The starting design is a 116-residue nanobody set against the archaeal 30S ribosomal protein S24e, a component of the small ribosomal subunit.

Target: MELEIVKSERQELLHRTQYILLLKNVESPLKRIDAKKLVVEHLKADPSKTLVVKMRYIPGTRDIEVKARVYDTIEYAQRIEPKHIIKRNTPAEQKGE

Starting nanobody: EVQLVESGGGLVQAGGSLRLFCAASGFTVSTYSMAWLRQAPGKRREWVALILSGGNKLYADSVKDRFTISRDNAKNTVSLQMNSLKPEDTAIYFCARLDDDFRYLWGQGTQVTVSS

Predicted complex (target, then binder):
């Protein structure tokens, strides 16, 4: 599996940088939290400020398009992102559900 | 007791090969993300290879095509095959478990020394 940054866009008014990444040759199903691990490691980003907001399997390939956002602070991430996006980026054992 | 114990380190000539092993106890390696990291003298610990619980693998650019991470679920071990070794690969190599909270559990490390 290979990871490529397709696009990087600084969104100053939202206090974040948004990335489009391509994960190539994904050989087994990939959970959002595992995609976040790959993104955090590749970008050398702080996981508490990083969110995987969209994952799209590309039809006819073994590739996944990932949209990720790296915020300047945890507080900006929590203020700006919808609660369901925050929840999807939180480990399941911490939810209490 | 949760533990990681690395082995297989040693002295090797440049261009040579070495295989590191990581024995895990107290948890099942297939249910976690497992990684190899390394620390050269005077440098920060850096990641080398990652294997996700589902089997997907990612390598640092500096070791891509030379190193292979593998998991043996029956033996509850993770290994790192290192080929075409360079003096720059000299470091203490650590096996690590990475959980969904982004917490690392480290082994004690094994020394790899690559001489020219």
């Amino acid at each position: 599996m290979e990871l490529e940054i397709v696009k990087s866009e600084r969104q100053e008014l939202l206090h974040r940088t948004q990335y489009i990444l391509l994960l190539k040759n994904v050989e087994s199903p990939l959970k959002r939290i595992d995609a976040k691990k790959l993104v955090v490691e590749h970008l050398k980003a702080d996981p508490s400020k990083t969110l995987v907001v969209k994952m799209r399997y590309i039809p006819g390939t073994r590739d996944i398009e990932v949209k990720a956002r790296v915020y300047d602070t945890i507080e900006y991430a929590q203020r700006i992102e919808p609660k369901h996006i925050i929840k999807r980026n939180t480990p399941a054992e911490q939810k209490g559900e | 007791e949760v533990q990681l114990v690395e082995s297989g380190g040693g002295l090797v000539q440049a261009g040579g090969s070495l295989r590191l092993f990581c024995a895990a106890s107290g948890f099942t390696v297939s249910t976690y993300s497992m990684a190899w990291l390394r620390q050269a003298p005077g440098k920060r610990r850096e990641w080398v290879a990652l294997i996700l619980s589902g089997g997907n693998k990612l390598y640092a650019d500096s070791v891509k095509d030379r190193f292979t991470i593998s998991r043996d679920n029956a033996k509850n071990t993770v290994s790192l095959q290192m080929n075409s070794l360079k003096p720059e690969d000299t470091a203490i190599y650590f096996c690590a478990r990475l959980d969904d909270d982004f917490r690392y559990l480290w082994g004690q490390g094994t020394q790899v020394t690559v001489s020219s």

Residues are numbered sequentially along each chain, without an antibody numbering scheme. All structures and binding outcomes here come from evaluating computer models, and none is measured.

The nanobody sits across a target helix that carries I33, D34, K36, K37, L38, V40 and E41. Target K37 takes a hydrogen bond from S33 in CDR1 and a salt bridge from D100 in CDR3, while the binder's L52, L98 and F102 lie against it. In CDR2, L52 and L58 meet target L38, and G54 and N56 hydrogen-bond to the target loop around S28. At the margins, framework W47 rests on target E41, and D101 in CDR3 hydrogen-bonds to target Q94.

## Variant 1: L98->D

With L98->D, predicted binding goes down sharply. In the starting design, this CDR3 leucine lies against target K37. An aspartate might seem a natural partner for a lysine, but the variant has no reliable binding mode. The position probably needs a nonpolar side chain of leucine's shape, and a partly buried carboxylate would be costly to strip of water.

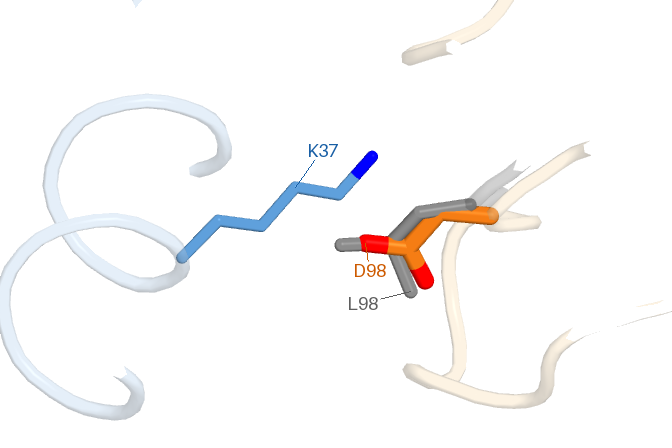
L98->D beside target K37, with the old side chain in gray, the new one in orange and target residues in blue. These views use one predicted model apiece and draw its polar contacts as dashes; some don't hold up in repeat predictions, and the text doesn't count them.

## Variant 2: L58->G

Let's talk about L58->G. It helps predicted binding greatly and becomes the current lead. The CDR2 leucine rested on target L38, which glycine only grazes. However, binder L50 now packs against target K37 and L38, while binder D100 loses its contact with target P91. My inference is that the leucine was in the way, and removing it lets the helix settle against L50.

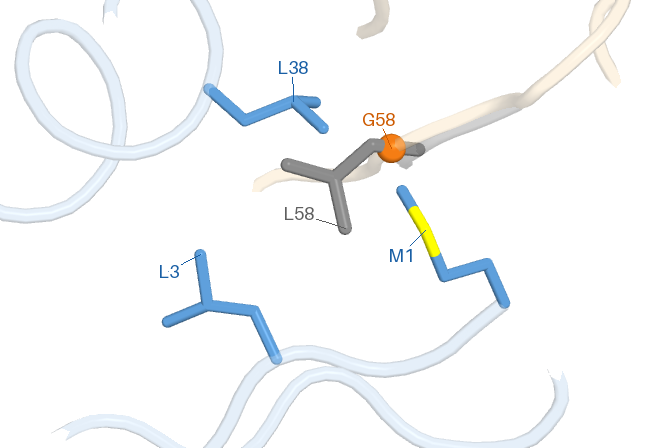
L58->G with target M1, L3 and L38.

## Variant 3: L52->V

Predicted binding with L52->V worsens severely. In the current lead, this CDR2 leucine spans target D34, K37 and L38, and with valine the complex cannot be modelled with confidence. Valine is still hydrophobic, but it is shorter and branches next to the backbone, so it probably cannot fill the same space.

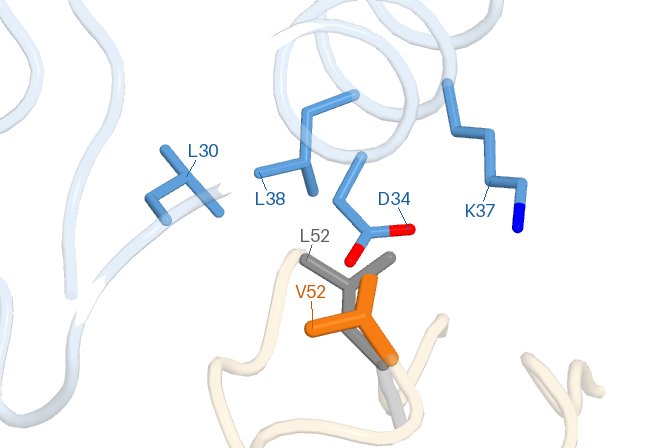
L52->V laid onto the earlier design's pose, with target L30, D34, K37 and L38.

## Variant 4: L52->N

With L52->N, the modelled complex seems far more loosely bound. Asparagine roughly keeps leucine's outline, yet no dependable arrangement emerges. A polar amide is presumably a poor replacement against target L38 and the hydrocarbon stem of K37.

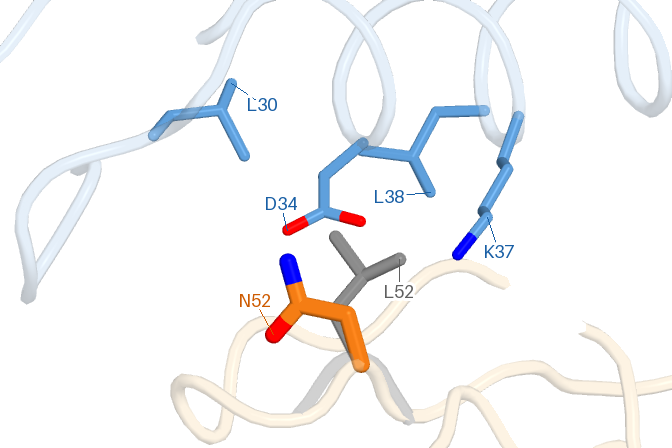
L52->N placed on the earlier design's pose, beside target L30, D34, K37 and L38.

## Variant 5: L52->M

Predicted affinity for L52->M is badly compromised. Methionine is nonpolar and close to leucine in volume, but longer, unbranched and more flexible, and it too leaves the docking uncertain. Together with valine and asparagine, it suggests that this spot on the helix needs both leucine's hydrophobicity and its particular shape.

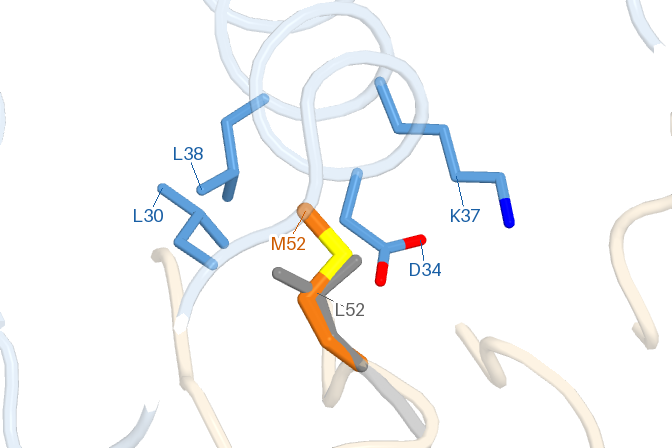
L52->M overlaid on the earlier design's pose, with target L30, D34, K37 and L38.

## Variant 6: L50->T

L50->T, placed in the current lead, shifts predicted binding very unfavorably. This is the CDR2 leucine that came onto target K37 and L38 once position 58 became glycine. The threonine variant has no trustworthy pose, probably because a shorter, more polar side chain gives up that hydrophobic contact.

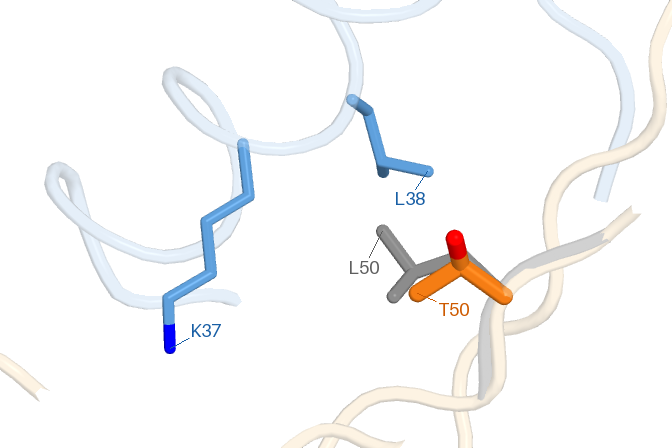
L50->T laid onto the earlier design's pose, with target K37 and L38.

## Variant 7: D101->N

What happens to predicted binding with D101->N is that it goes up, and the mutation joins G58 in the current lead. The CDR3 aspartate had been resting on target P91. Asparagine hardly reaches that proline, but neighboring binder D100 regains its contact there. Removing a negative charge beside D100 may let the loop sit more comfortably, though the contact changes are too modest to settle the cause.

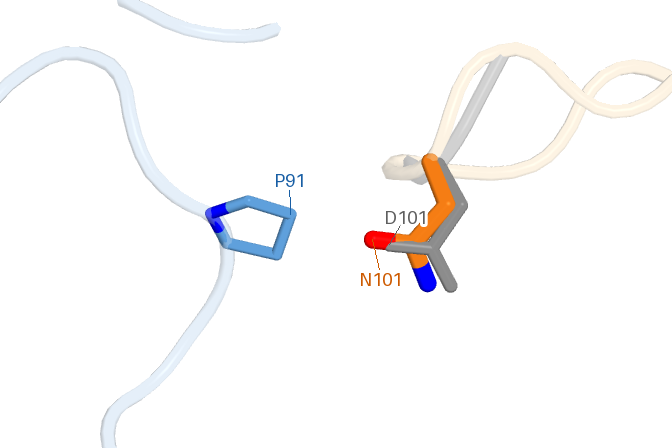
D101->N with target P91.

## Variant 8: S33->R

Next is S33->R, which hurts predicted binding badly. The CDR1 serine sits against target K37 and hydrogen-bonds to it, and the arginine variant finds no convincing fit. Arginine likely brings too much bulk into a tight space, along with a positive charge right beside the lysine.

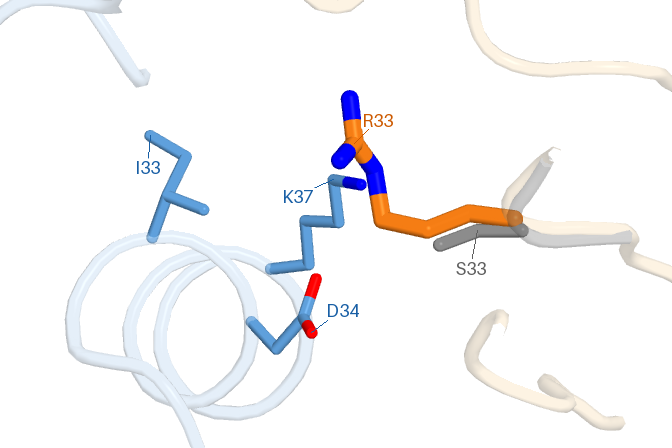
S33->R placed on the earlier design's pose, beside target I33, D34 and K37.

## Variant 9: F102->P

Binding with F102->P is predicted to worsen greatly. This CDR3 phenylalanine lies in a patch formed by target I33, K36, K37, V40 and P47, where lysine stems add to the nonpolar surface. With proline, the binding mode is unresolved. Proline cannot cover that area, and its constrained backbone may also bend the loop.

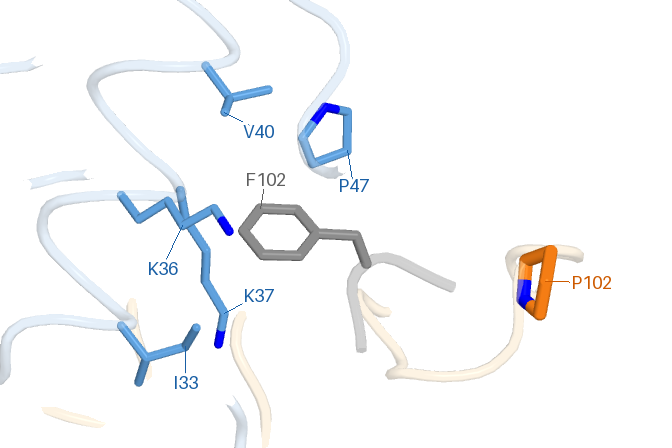
F102->P overlaid on the earlier design's pose, with target I33, K36, K37, V40 and P47.

## Variant 10: G54->P

With G54->P, the complex is modelled as much more loosely bound. The CDR2 glycine hydrogen-bonds to target S28 through its backbone, and no credible pose survives the mutation. Proline has no backbone NH and cannot adopt many of glycine's conformations, so it plausibly disturbs the turn that presents this bond.

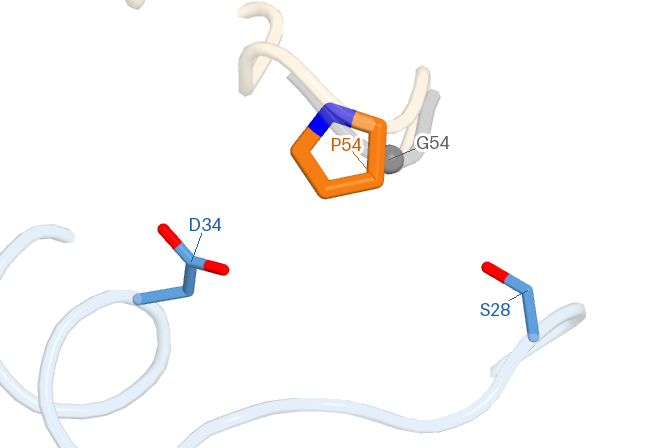
G54->P with target S28 and D34.

## Variant 11: S53->F

Predicted affinity for S53->F is heavily compromised. The CDR2 serine only brushes target D34, yet phenylalanine leaves the nanobody without a well-defined placement. So slight a contact does not explain the loss. The ring may crowd the target or distort the loop between binder L52 and G54.

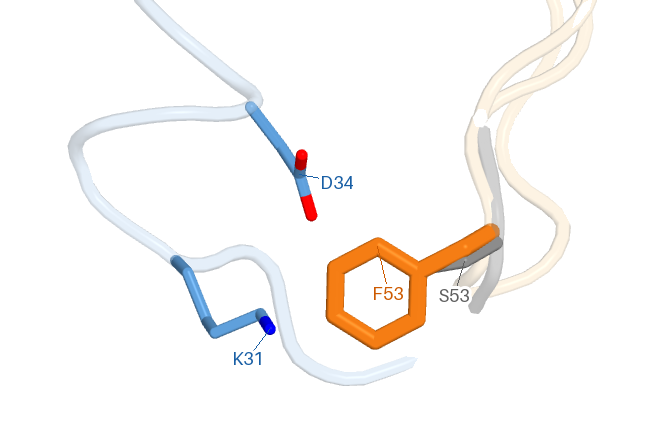
S53->F laid onto the earlier design's pose, with target K31 and D34.

## Variant 12: G54->Y

Putting G54->Y into the current lead shifts predicted binding strongly for the worse. Tyrosine keeps the backbone NH that proline lacks, so it could in principle preserve the bond to target S28, but the docking is again unreliable. That points to a need for glycine's small size or conformational freedom.

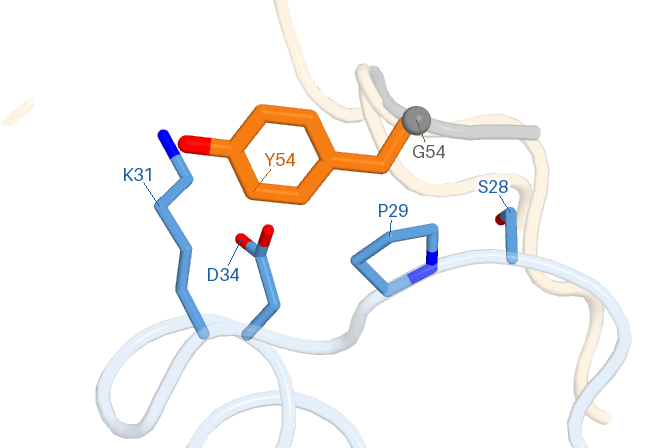
G54->Y placed on the earlier design's pose, beside target S28, P29, K31 and D34.

## Variant 13: L98->W

With L98->W, predicted binding goes down steeply. Tryptophan keeps leucine's contact with target K37 and extends to E41, and binder N56 gains packing against target S28. But binder L50 and L52 both come off K37, and binder W47 loses the contact it has with target H42 in the current lead. The large ring appears to wedge its neighbors away from the helix. As with aspartate, leucine's fit seems hard to replace.

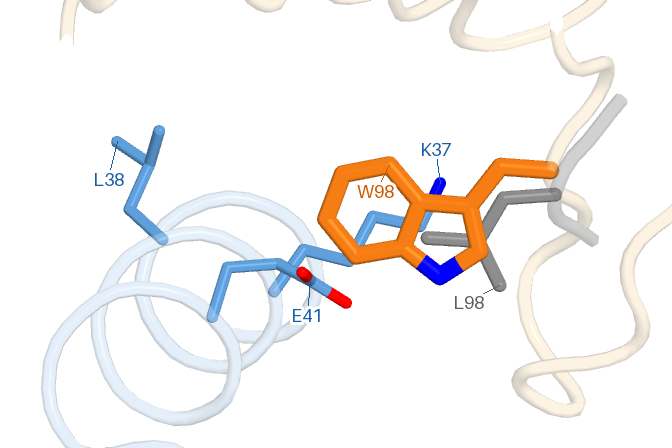
L98->W with target K37, L38 and E41.

## Variant 14: F102->Y

Now take F102->Y. It hurts predicted binding, though less drastically than proline did. Tyrosine stays on target K36, K37, V40 and P47 and adds a hydrogen bond to the backbone of K37, but it loses phenylalanine's contact with target I33. The new bond apparently does not repay the lost packing and the cost of putting a hydroxyl into a largely nonpolar patch.

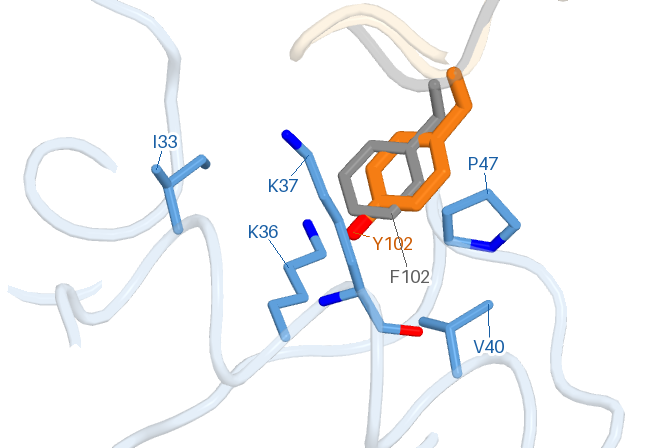
F102->Y with target I33, K36, K37, V40 and P47.

## Variant 15: N56->R

Predicted binding with N56->R worsens dramatically. In the current lead, this CDR2 asparagine hydrogen-bonds to the backbone of target E27 and S28 and to the S28 side chain. The arginine variant cannot be placed with any assurance. Those bonds likely depend on a short amide held at just the right distance, which arginine would overshoot.

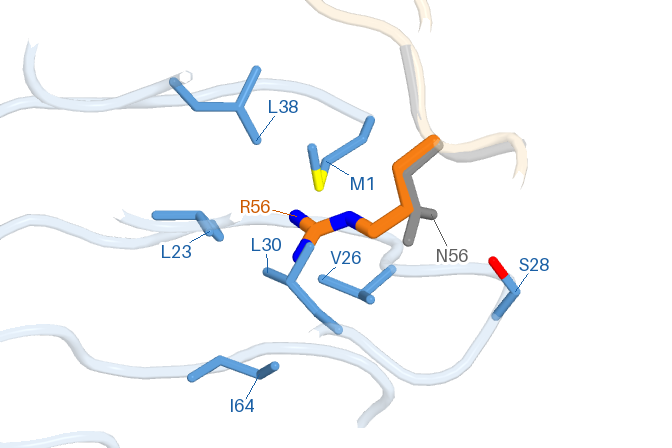
N56->R overlaid on the earlier design's pose, with target M1, L23, V26, S28, L30, L38 and I64.

## Variant 16: N101->Y

With N101->Y, the modelled complex seems about as tightly bound as before, and the current lead keeps its asparagine. Tyrosine packs against target P91, which asparagine only skims, but the added contact brings no clear benefit. Since two such different neutral residues do equally well, the earlier gain here probably came from losing the charge.

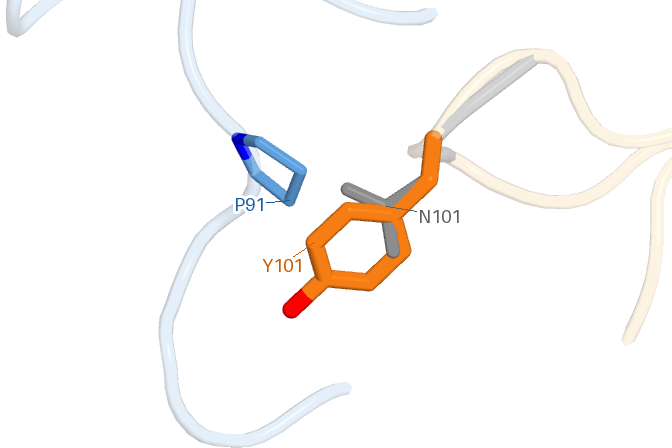
N101->Y with target P91.

## Variant 17: D100->S

Predicted affinity for D100->S is severely compromised. This CDR3 aspartate forms the salt bridge to target K37 and rests against target I33 and P91, although it also lies close to the negatively charged target D34. Serine would remove that repulsion, but it yields no convincing complex. The salt bridge and packing seem to be worth much more than the repulsion costs.

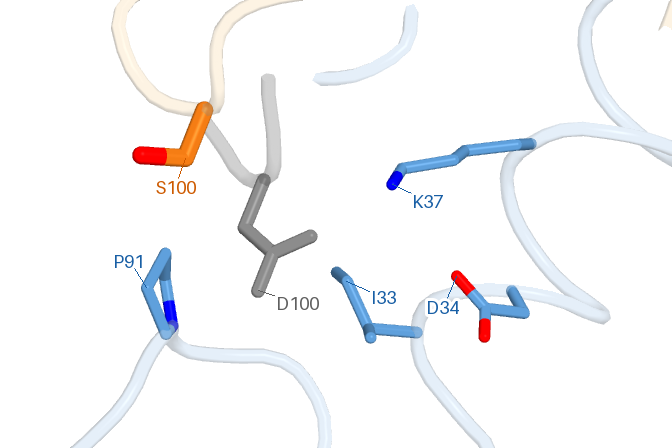
D100->S laid onto the earlier design's pose, with target I33, D34, K37 and P91.

## Variant 18: N56->K

N56->K, introduced into the current lead, moves predicted binding far in the unfavorable direction. Like arginine, lysine leaves the pose in doubt. It is long and cannot both donate and accept hydrogen bonds as asparagine does. Target E27 may look like an invitation for a positive charge, but the existing bond is to its backbone.

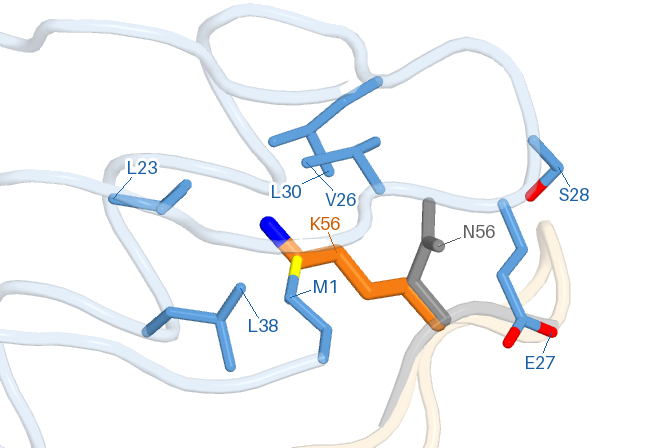
N56->K placed on the earlier design's pose, beside target M1, L23, V26, E27, S28, L30 and L38.

## Variant 19: G54->R

What happens to predicted binding with G54->R is that it drops sharply. Arginine is flexible and could in principle pair with nearby target D34, yet no reliable complex forms in the model. Proline, tyrosine and arginine have little in common, so the simplest reading is that the turn contacting target S28 depends on glycine itself.

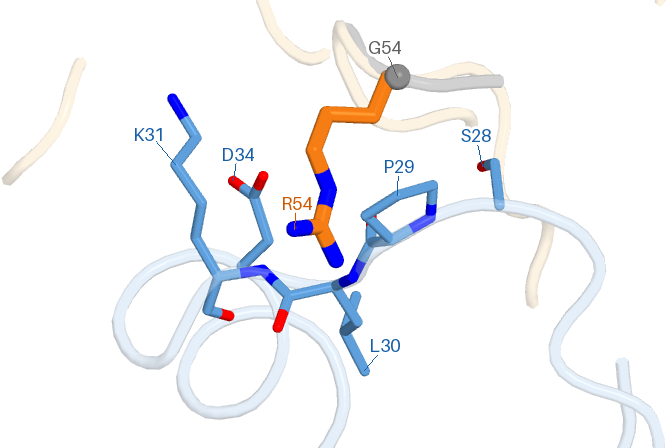
G54->R overlaid on the earlier design's pose, with target S28, P29, L30, K31 and D34.

## The final design

The best design overall is L58->G/D101->N, which has a confidently modelled interface and is predicted to bind far better than the start.

Final nanobody: EVQLVESGGGLVQAGGSLRLFCAASGFTVSTYSMAWLRQAPGKRREWVALILSGGNKGYADSVKDRFTISRDNAKNTVSLQMNSLKPEDTAIYFCARLDDNFRYLWGQGTQVTVSS

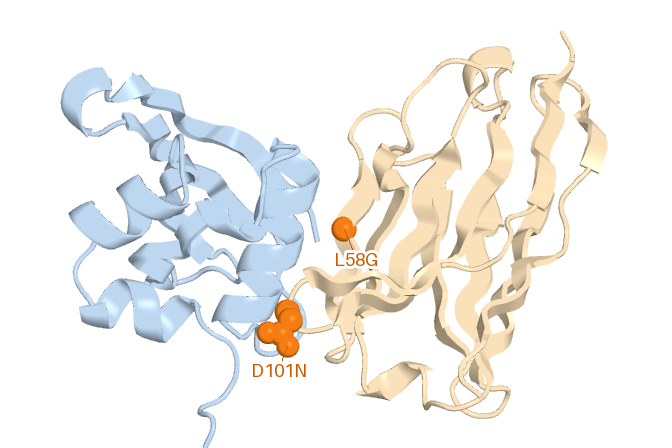
The whole final complex, with the target in pale blue, the binder in pale orange and the side chains that differ from the start as orange spheres.

## What this target wants

The predictions favor a binder that fits closely around target K37 and L38. That means leucines at binder positions 50, 52 and 98 to cover the nonpolar surface, a small hydrogen-bonding serine at 33, and aspartate at 100 for the salt bridge. At 102 they favor phenylalanine, with no added hydroxyl, on the patch between target I33, V40 and P47. The target loop at E27 and S28 is best met by glycine at 54 and asparagine at 56, with the small serine kept at 53.

At the edges, the models prefer glycine to leucine at 58 and a neutral residue to aspartate at 101. Binder W47, Y59 and Y104 also contact target E41 or H42 in the final model, but their importance is untested.

The predictions argue against reshaping the central leucines, adding bulk at 53 or 54, and placing long cationic side chains at 33 or 56. They also caution against pursuing an extra contact for its own sake, since a new hydrogen bond or a larger ring can come at the expense of packing already in place.